Side-chain swaps in an antibody against the UPF0235 protein GSUB_11735

The target is GSUB_11735, a bacterial protein of the UPF0235 family, and the sequence used here may be just one domain of it. The site spreads over several strands, the adjoining loops and part of a helix, and it mixes aliphatic side chains with many charged ones. The binder is an antibody Fv with a heavy chain (HC) and a light chain (LC).

Target sequence: MNSALTETQEGVIVAVYVQPRASRDEVVGMHGDALRVRLTAPPVEGAANRRCREFLAKLFGVPKSDVALVSGDKSRHKRLLIRGVDAAAAFERLK

Starting design: VH: EVTLKESGPALVKPTQTLTLTCTFSGFSLSTFAVGVGWIRQPPGKALEWLANIFHDDEKYYNPSLKNRLTISKDTSKNQVVLTMTNMDPVDTATYYCARLVLVNFDVWGQGTMVTVSS VL: DIQMTQSPSSLSASVGDRVTITCLASEDIDKQLAWYQQKPGKAPKLLIYAASTLQSGVPSRFSGSGSGTDYTLTISSLQPEDFATYYCQQTYTLKYTFGGGTKVEIK

Predicted starting complex, target first:
Amino acid sequence: MNSALTETQEGVIVAVYVQPRASRDEVVGMHGDALRVRLTAPPVEGAANRRCREFLAKLFGVPKSDVALVSGDKSRHKRLLIRGVDAAAAFERLK
Amino acid sequence: EVTLKESGPALVKPTQTLTLTCTFSGFSLSTFAVGVGWIRQPPGKALEWLANIFHDDEKYYNPSLKNRLTISKDTSKNQVVLTMTNMDPVDTATYYCARLVLVNFDVWGQGTMVTVSS
Amino acid sequence: DIQMTQSPSSLSASVGDRVTITCLASEDIDKQLAWYQQKPGKAPKLLIYAASTLQSGVPSRFSGSGSGTDYTLTISSLQPEDFATYYCQQTYTLKYTFGGGTKVEIK
Repeated sequence: MNSALTETQEGVIVAVYVQPRASRDEVVGMHGDALRVRLTAPPVEGAANRRCREFLAKLFGVPKSDVALVSGDKSRHKRLLIRGVDAAAAFERLK
Repeated sequence: EVTLKESGPALVKPTQTLTLTCTFSGFSLSTFAVGVGWIRQPPGKALEWLANIFHDDEKYYNPSLKNRLTISKDTSKNQVVLTMTNMDPVDTATYYCARLVLVNFDVWGQGTMVTVSS
Repeated sequence: DIQMTQSPSSLSASVGDRVTITCLASEDIDKQLAWYQQKPGKAPKLLIYAASTLQSGVPSRFSGSGSGTDYTLTISSLQPEDFATYYCQQTYTLKYTFGGGTKVEIK
């Protein structure tokens, strides 16, 4: 079980550490107990959050509307809820 | 059974600092993705969000009020405290605290009326 | 910051009527929207979250829909206990904002 994934009653919360201004969106490993994620978004309020939601939706195979920001609005350390998946399914998507 | 109860003064004078305490039971702020928020409602008017505090001590404030608000938690007492400085008669409202689970306010306190007048 | 504009501000309706309330967000909130019901003298009660998911214990005559910036709460057959004020709230950002409310009154 990956330390970045926490099961909840609505799905899985994913802890991420976001690095903006990347050349492509990608998971690049771990940052502590969070997934280290590079995003193409500029460091402008809201842009990184929108891109993070888009990237995680694609990564976990869910609609964008099933990805909700739970914490870290203005922080590189974010938690996002992925509705409709469990921790095992989410872990398989990270391999 | 989850409950929250607001306590604090019913009457404050303009320029004074308001301190409100939310005392809750049936849940813990150590629970992952749980928080408490404060919302106010002037008589006959709409709801206005004030602040949230989460289990990991992350805090968010209404931008229009951010310089006046401080939110904190007392982990030993199951309490969340909101402080609002420089009170004005326009701040007269019922103040609610509510449990935040993930992104929703699912259980609310009954509210406490705070009147600001000379 | 995201502004939520609710309409109408009030309406009068009879028991059995279909009631529709709208909520417009100033930017795309991607279905991150909740609806609350508030009866006079009471705290708000969560009805719907994620735009269309009913909270446990909420009657099926309540439904939510919408996407992007445009959202709707519908009461398919108004009951006496449904006369209340309804608020939408965006949950897209952690700086939550509420709509101005819609008061549903007895005609």

Residues are numbered sequentially along each chain, not by an antibody numbering scheme, and those marked HC or LC belong to the binder. Every structure and every change in binding described here is a computed prediction, not a measurement. Each step makes one or two swaps in the best design so far and is compared with that design.

1. LC Y92E and LC L94T are made together. In the starting design, LC Tyr92 rests against target Arg53, while LC Leu94, also in CDR-L3, lies along target Leu69, Val70, Ser71 and Asp73. The pair scores far below the starting design and is dropped. The variant cannot be placed reliably on the target, so its contacts are unknown. Both swaps trade packing surface for a smaller, more polar side chain, which is a plausible cause, but their shares of the loss cannot be separated.

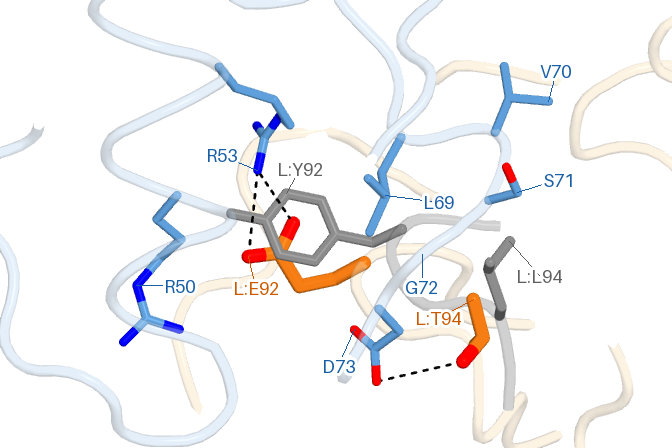
LC Y92E and LC L94T, with old side chains in gray, new ones in orange and target residues, including Arg53, Leu69, Val70 and Asp73, in blue. Here and below, any dashes link polar atoms that lie close in one sampled model; the discussion ignores those that don't recur across predictions.

2. HC L102H changes a CDR-H3 leucine that sits against target Glu10 and Ile13. The swap is predicted to be deleterious, and the leucine stays. No dependable model of the complex emerges. A polar imidazole is probably a poorer partner than leucine for the hydrocarbon side chain of target Ile13.

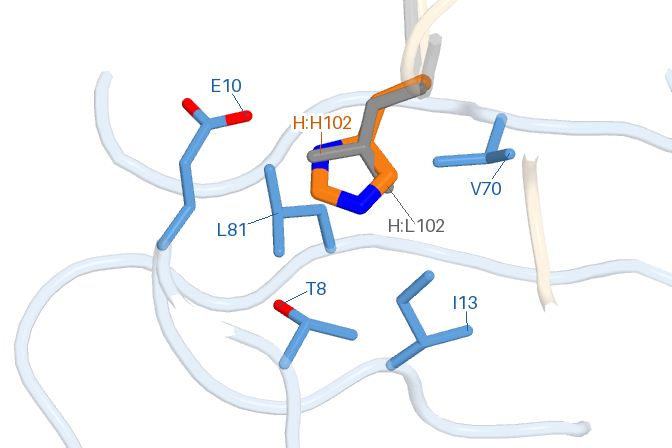
HC L102H with target Thr8, Glu10, Ile13, Val70 and Leu81.

3. LC D30Q and LC Y92Q alter two neighbors of target Arg53. LC Asp30 forms a salt bridge with that arginine and leans on target Lys64 and Ser65, and LC Tyr92 lies against the same arginine. This variant falls far below the best design so far and is set aside. Its position on the target is uncertain. Removing a negative charge and an aromatic ring together may leave target Arg53 without a good partner, though this step cannot say which loss matters more.

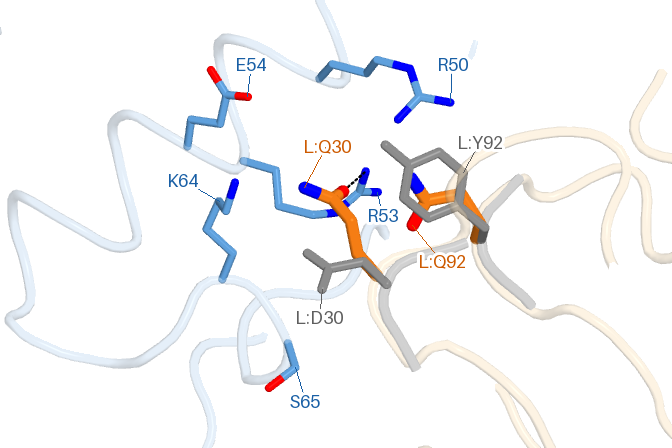
LC D30Q and LC Y92Q near target Arg50, Arg53, Lys64 and Ser65.

4. LC Q32P is combined with LC L94Y. LC Gln32 hydrogen-bonds to target Arg83 and to the backbone of target Ser65, and LC Leu94 covers the target around Val70. The combination is predicted to be strongly deleterious and is not kept. With no trustworthy binding geometry, only general chemistry offers reasons. Proline cannot make glutamine's hydrogen bonds and may distort CDR-L1, and tyrosine may be too large for the leucine's place.

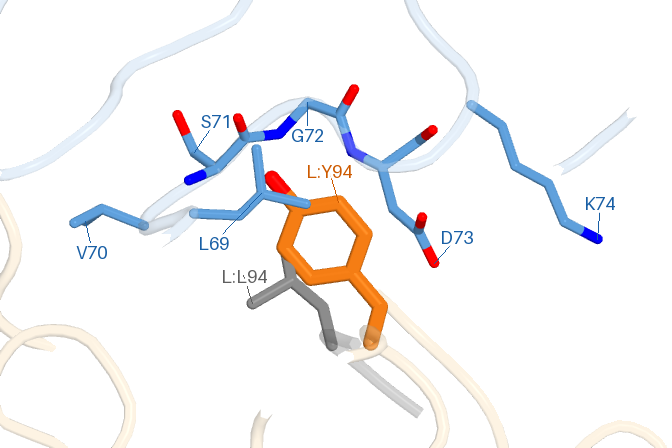
LC L94Y, with the variant laid onto the earlier design's pose, beside target Leu69 through Lys74.

5. HC V103Y replaces a CDR-H3 valine that touches target Val70. It scores far below the best design so far, so valine is retained. The modelling does not settle on a bound arrangement. Two valines meet at close range, and a likely reading is that this spot has no room for a long, rigid aromatic side chain.

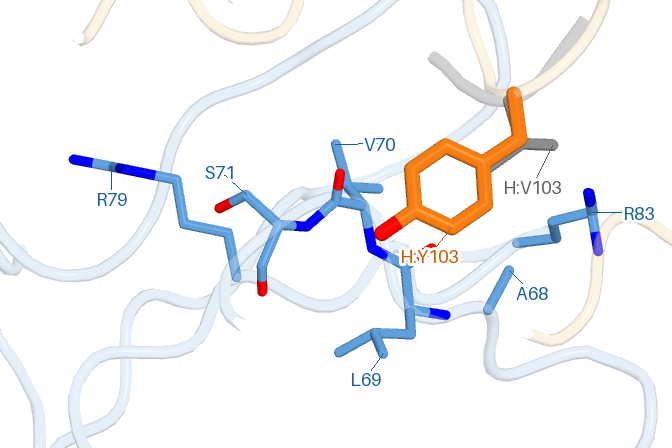
HC V103Y, with the variant superimposed on the earlier design's pose, near target Ala68, Leu69, Val70, Ser71, Arg79 and Arg83.

6. HC E58R reverses the charge of a CDR-H2 residue that only grazes target Ser71 and Gly72. The predicted effect is strongly deleterious, and the starting design remains the best so far. The complex is too uncertain for new contacts to be read. Target Lys74 and Arg79 lie on this side of the site, so an added arginine may be repelled.

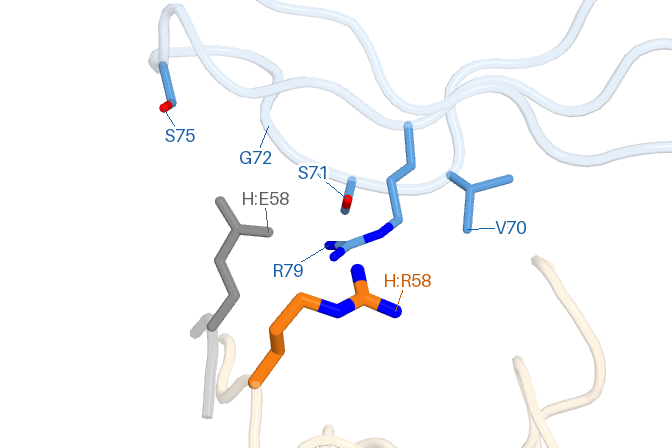
HC E58R with target Val70, Ser71, Gly72, Ser75 and Arg79.

7. HC Y60Q is paired with LC K95R. HC Tyr60 hydrogen-bonds to the backbone of target Gly72, and LC Lys95 forms a salt bridge with target Glu45 while sitting near the like charge of target Lys74. The pair scores above the starting design, and both swaps are carried forward. HC Gln60 only brushes target Val70 and Ser71, LC Arg95 has the same charged neighbors as the lysine did, and HC Glu58 now settles against target Ser71. A smaller residue at HC 60 may let CDR-H2 sit closer, or arginine may suit its surroundings better, but neither swap can be credited alone.

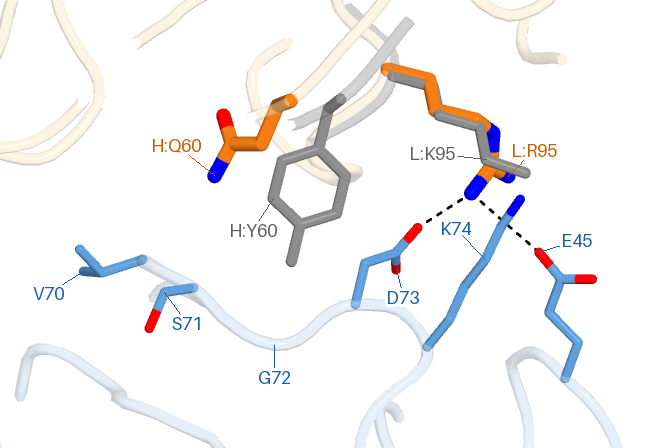
HC Y60Q and LC K95R with target Glu45 and Val70 through Lys74.

8. HC D56N turns the aspartate that forms a salt bridge with target Arg79 into its amide. This is predicted to be deleterious, and the aspartate is kept. HC Asn56 makes only glancing contact with the arginine. Because the two side chains are almost the same size and shape, the comparison points to the negative charge as the useful feature.

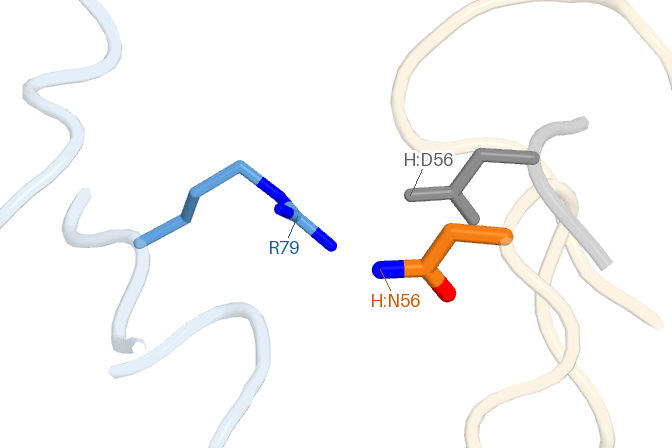
HC D56N beside target Arg79.

9. HC H55D changes the adjacent CDR-H2 residue, a histidine with no lasting contact with the target. The swap is predicted to be beneficial and joins the best design so far. HC Asp55 forms a salt bridge with target Arg79, while HC Glu58 gives up its packing against target Ser71 and a hydrogen bond to the backbone of target Gly72. An arginine can engage more than one carboxylate, and the new pairing appears to outweigh those losses.

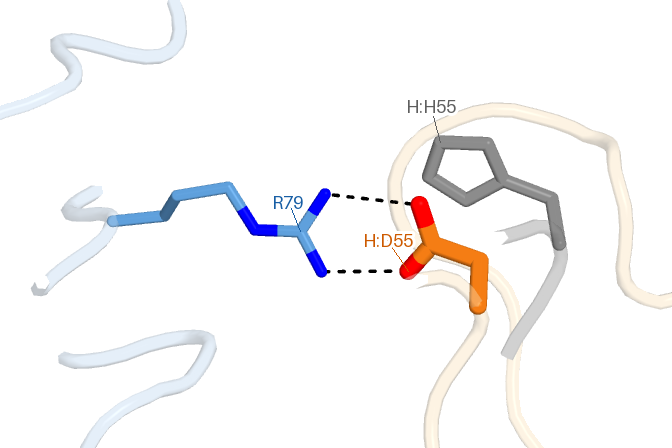
HC H55D beside target Arg79.

10. HC E58Y and LC K31H are tried together. At this point HC Glu58 just skims target Gly72 and Ser75, and LC Lys31 rests on target Ser65. The pair is predicted to be neutral, and neither swap is adopted. HC Tyr58 lies against target Gly72 and hydrogen-bonds to target Asp73 and the backbone of target Lys74, while LC His31 stays on target Ser65. Elsewhere, HC Gln60 gains a hydrogen bond to target Asp73, and LC Asp30 exchanges packing for a salt bridge with target Lys64. The richer contacts do not explain the unchanged result, although new polar bonds often do little more than replace bonds to water.

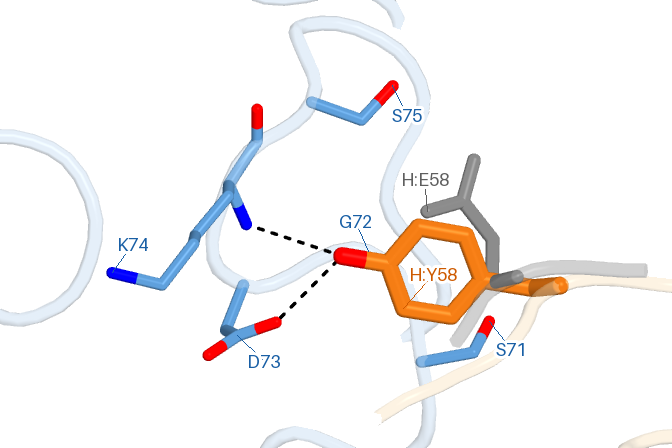
HC E58Y alongside target Ser71 through Ser75.

11. HC F54L replaces a CDR-H2 phenylalanine in marginal contact with target Val70, Ser71 and Arg79. The variant scores above the best design so far and takes its place. HC Leu54 touches the same residues just as lightly, and the differences lie elsewhere. HC Glu58 regains its packing against target Ser71 and its hydrogen bond to the backbone of target Gly72, and LC Asp30 gains a salt bridge with target Lys64. The smaller side chain may help indirectly, by letting its neighbors seat better.

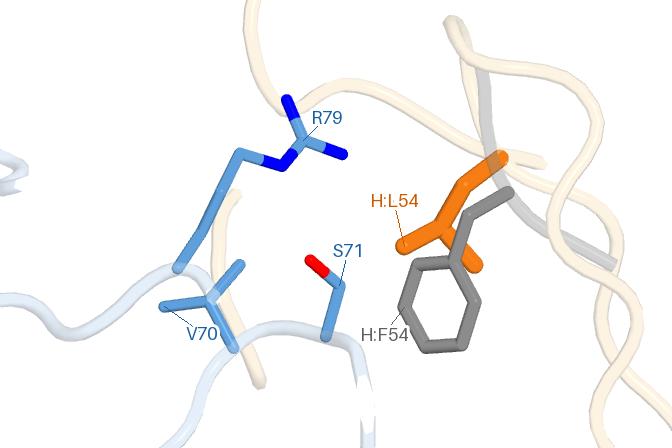
HC F54L with target Val70, Ser71 and Arg79.

12. LC Y92D puts an acid in place of the tyrosine, which now both lies against target Arg53 and hydrogen-bonds to it. The swap is predicted to be deleterious and is discarded. LC Asp92 does form a salt bridge with the arginine, and LC Arg95 comes near the like charge of target Lys74. The ring's broad contact seems to be worth more than a charge pair here, which also fits the losses in steps 1 and 3.

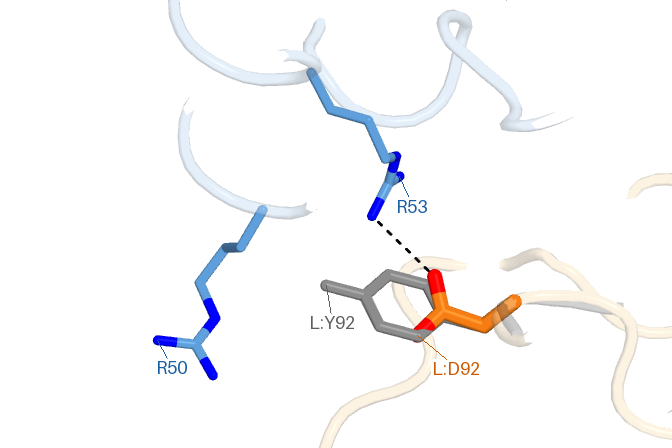
LC Y92D with target Arg50 and Arg53.

13. HC D55Y exchanges the aspartate introduced in step 9, which pairs with target Arg79, for an aromatic residue. It scores below the best design so far, and the aspartate stays. HC Tyr55 hardly reaches the arginine. HC Phe32 picks up contact with target Thr8, but LC Asp30 loses a hydrogen bond to the backbone of target Ser65, and LC Arg95 approaches target Lys74. With both histidine and tyrosine scoring below aspartate, negative charge is probably what counts at HC 55.

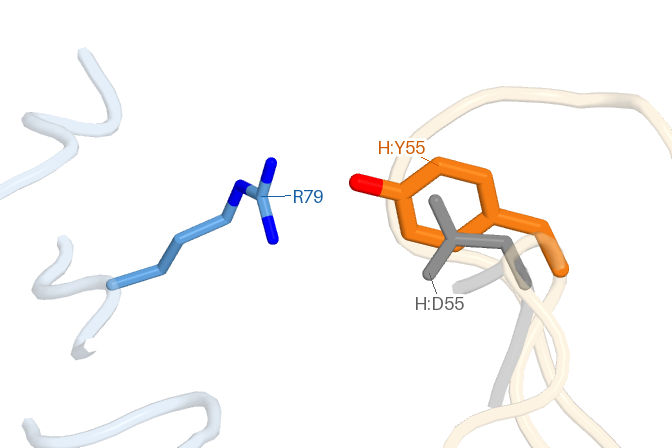
HC D55Y beside target Arg79.

14. LC D30S removes an aspartate that forms salt bridges with target Arg53 and Lys64, presses against target Lys64 and Ser65, and hydrogen-bonds to the backbone of that serine. The swap is predicted to be neutral and is not carried forward. LC Ser30 keeps only faint contact with these residues, and LC Tyr92 loses its hydrogen bond to target Arg53. The contacts would suggest a loss, so they do not account for the outcome. In hindsight, the drop in step 3 may owe more to the missing tyrosine, although glutamine was never tried alone at either position.

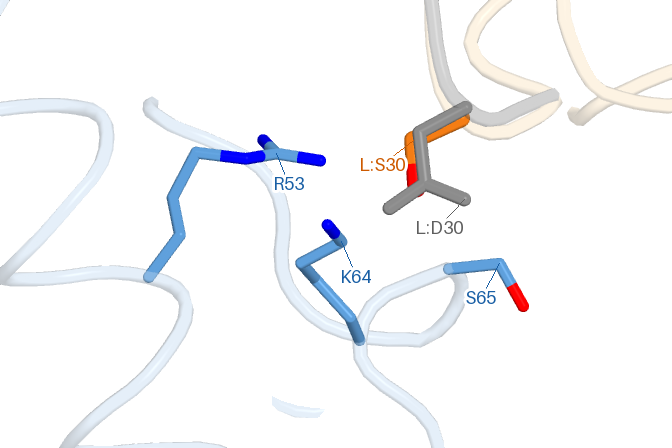
LC D30S with target Arg53, Lys64 and Ser65.

15. HC L54E and LC L94K put charges in place of two leucines. HC Leu54 lightly touches target Val70, Ser71 and Arg79, and LC Leu94 lies across target Leu69, Val70, Ser71 and Asp73. Together the swaps score far below the best design so far, and both are dropped. HC Glu54 forms a salt bridge with target Arg79. LC Lys94 hydrogen-bonds to the backbone of target Val70 and rests against target Val70 and Asp73, but no longer against Leu69 or Ser71, and LC Arg95 moves close to target Lys74. Placing charges beside a nonpolar patch probably costs more than the new bonds return, though either swap could be responsible.

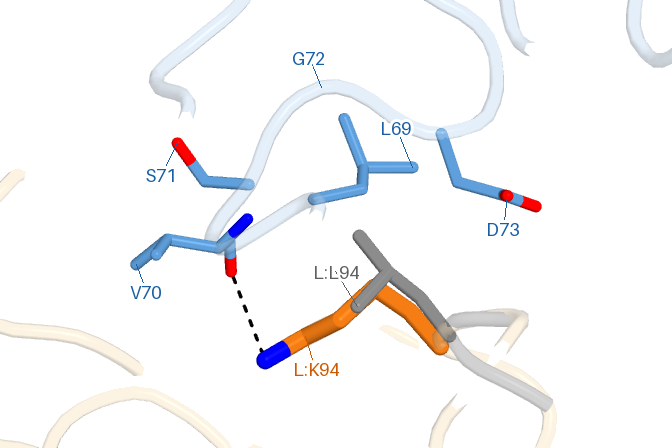
LC L94K alongside target Leu69 through Asp73.

The best design overall is the one from step 11, which carries HC F54L, HC H55D, HC Y60Q and LC K95R. Its predicted binding is far better than that of the starting design, and its interface is modelled with confidence. In that model, LC Arg95 pairs with target Asp73 instead of Glu45.

Final design: VH: EVTLKESGPALVKPTQTLTLTCTFSGFSLSTFAVGVGWIRQPPGKALEWLANILDDDEKQYNPSLKNRLTISKDTSKNQVVLTMTNMDPVDTATYYCARLVLVNFDVWGQGTMVTVSS VL: DIQMTQSPSSLSASVGDRVTITCLASEDIDKQLAWYQQKPGKAPKLLIYAASTLQSGVPSRFSGSGSGTDYTLTISSLQPEDFATYYCQQTYTLRYTFGGGTKVEIK

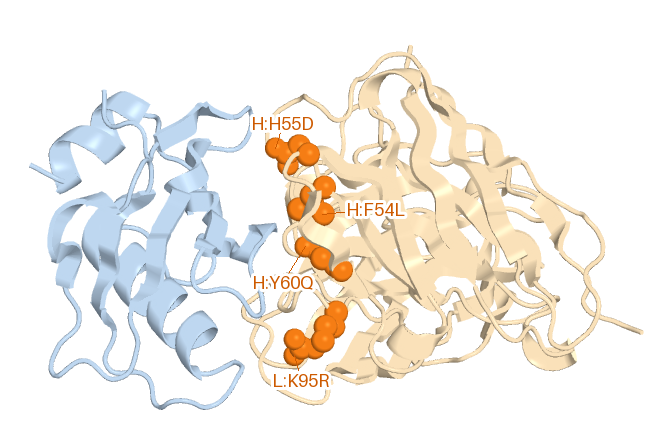
The whole final complex, with the target in pale blue, the binder in pale orange and the side chains that differ from the start as orange spheres.

Against this target, the predictions favor an acidic CDR-H2, with aspartates at HC 55 and HC 56 facing target Arg79. They also favor aliphatic side chains around target Ile13 and Val70: leucine at HC 102, valine at HC 103, and leucine in preference to phenylalanine at HC 54. At LC 92 they prefer a tyrosine lying against target Arg53 to an acid paired with it. HC Gln60 and LC Arg95 are favored as a pair. LC Leu94 and LC Gln32 look worth keeping, although they were only changed alongside other residues, whereas LC 30 tolerates serine despite the aspartate's many contacts.

The predictions disfavor arginine at HC 58, a bulky ring at HC 103, histidine at HC 102, the loss of either aspartate at target Arg79, and charges placed at HC 54 and LC 94 together. Nor do they reward a new salt bridge or hydrogen bond for its own sake: the charge that clearly helps complements the target without giving up a well-packed side chain.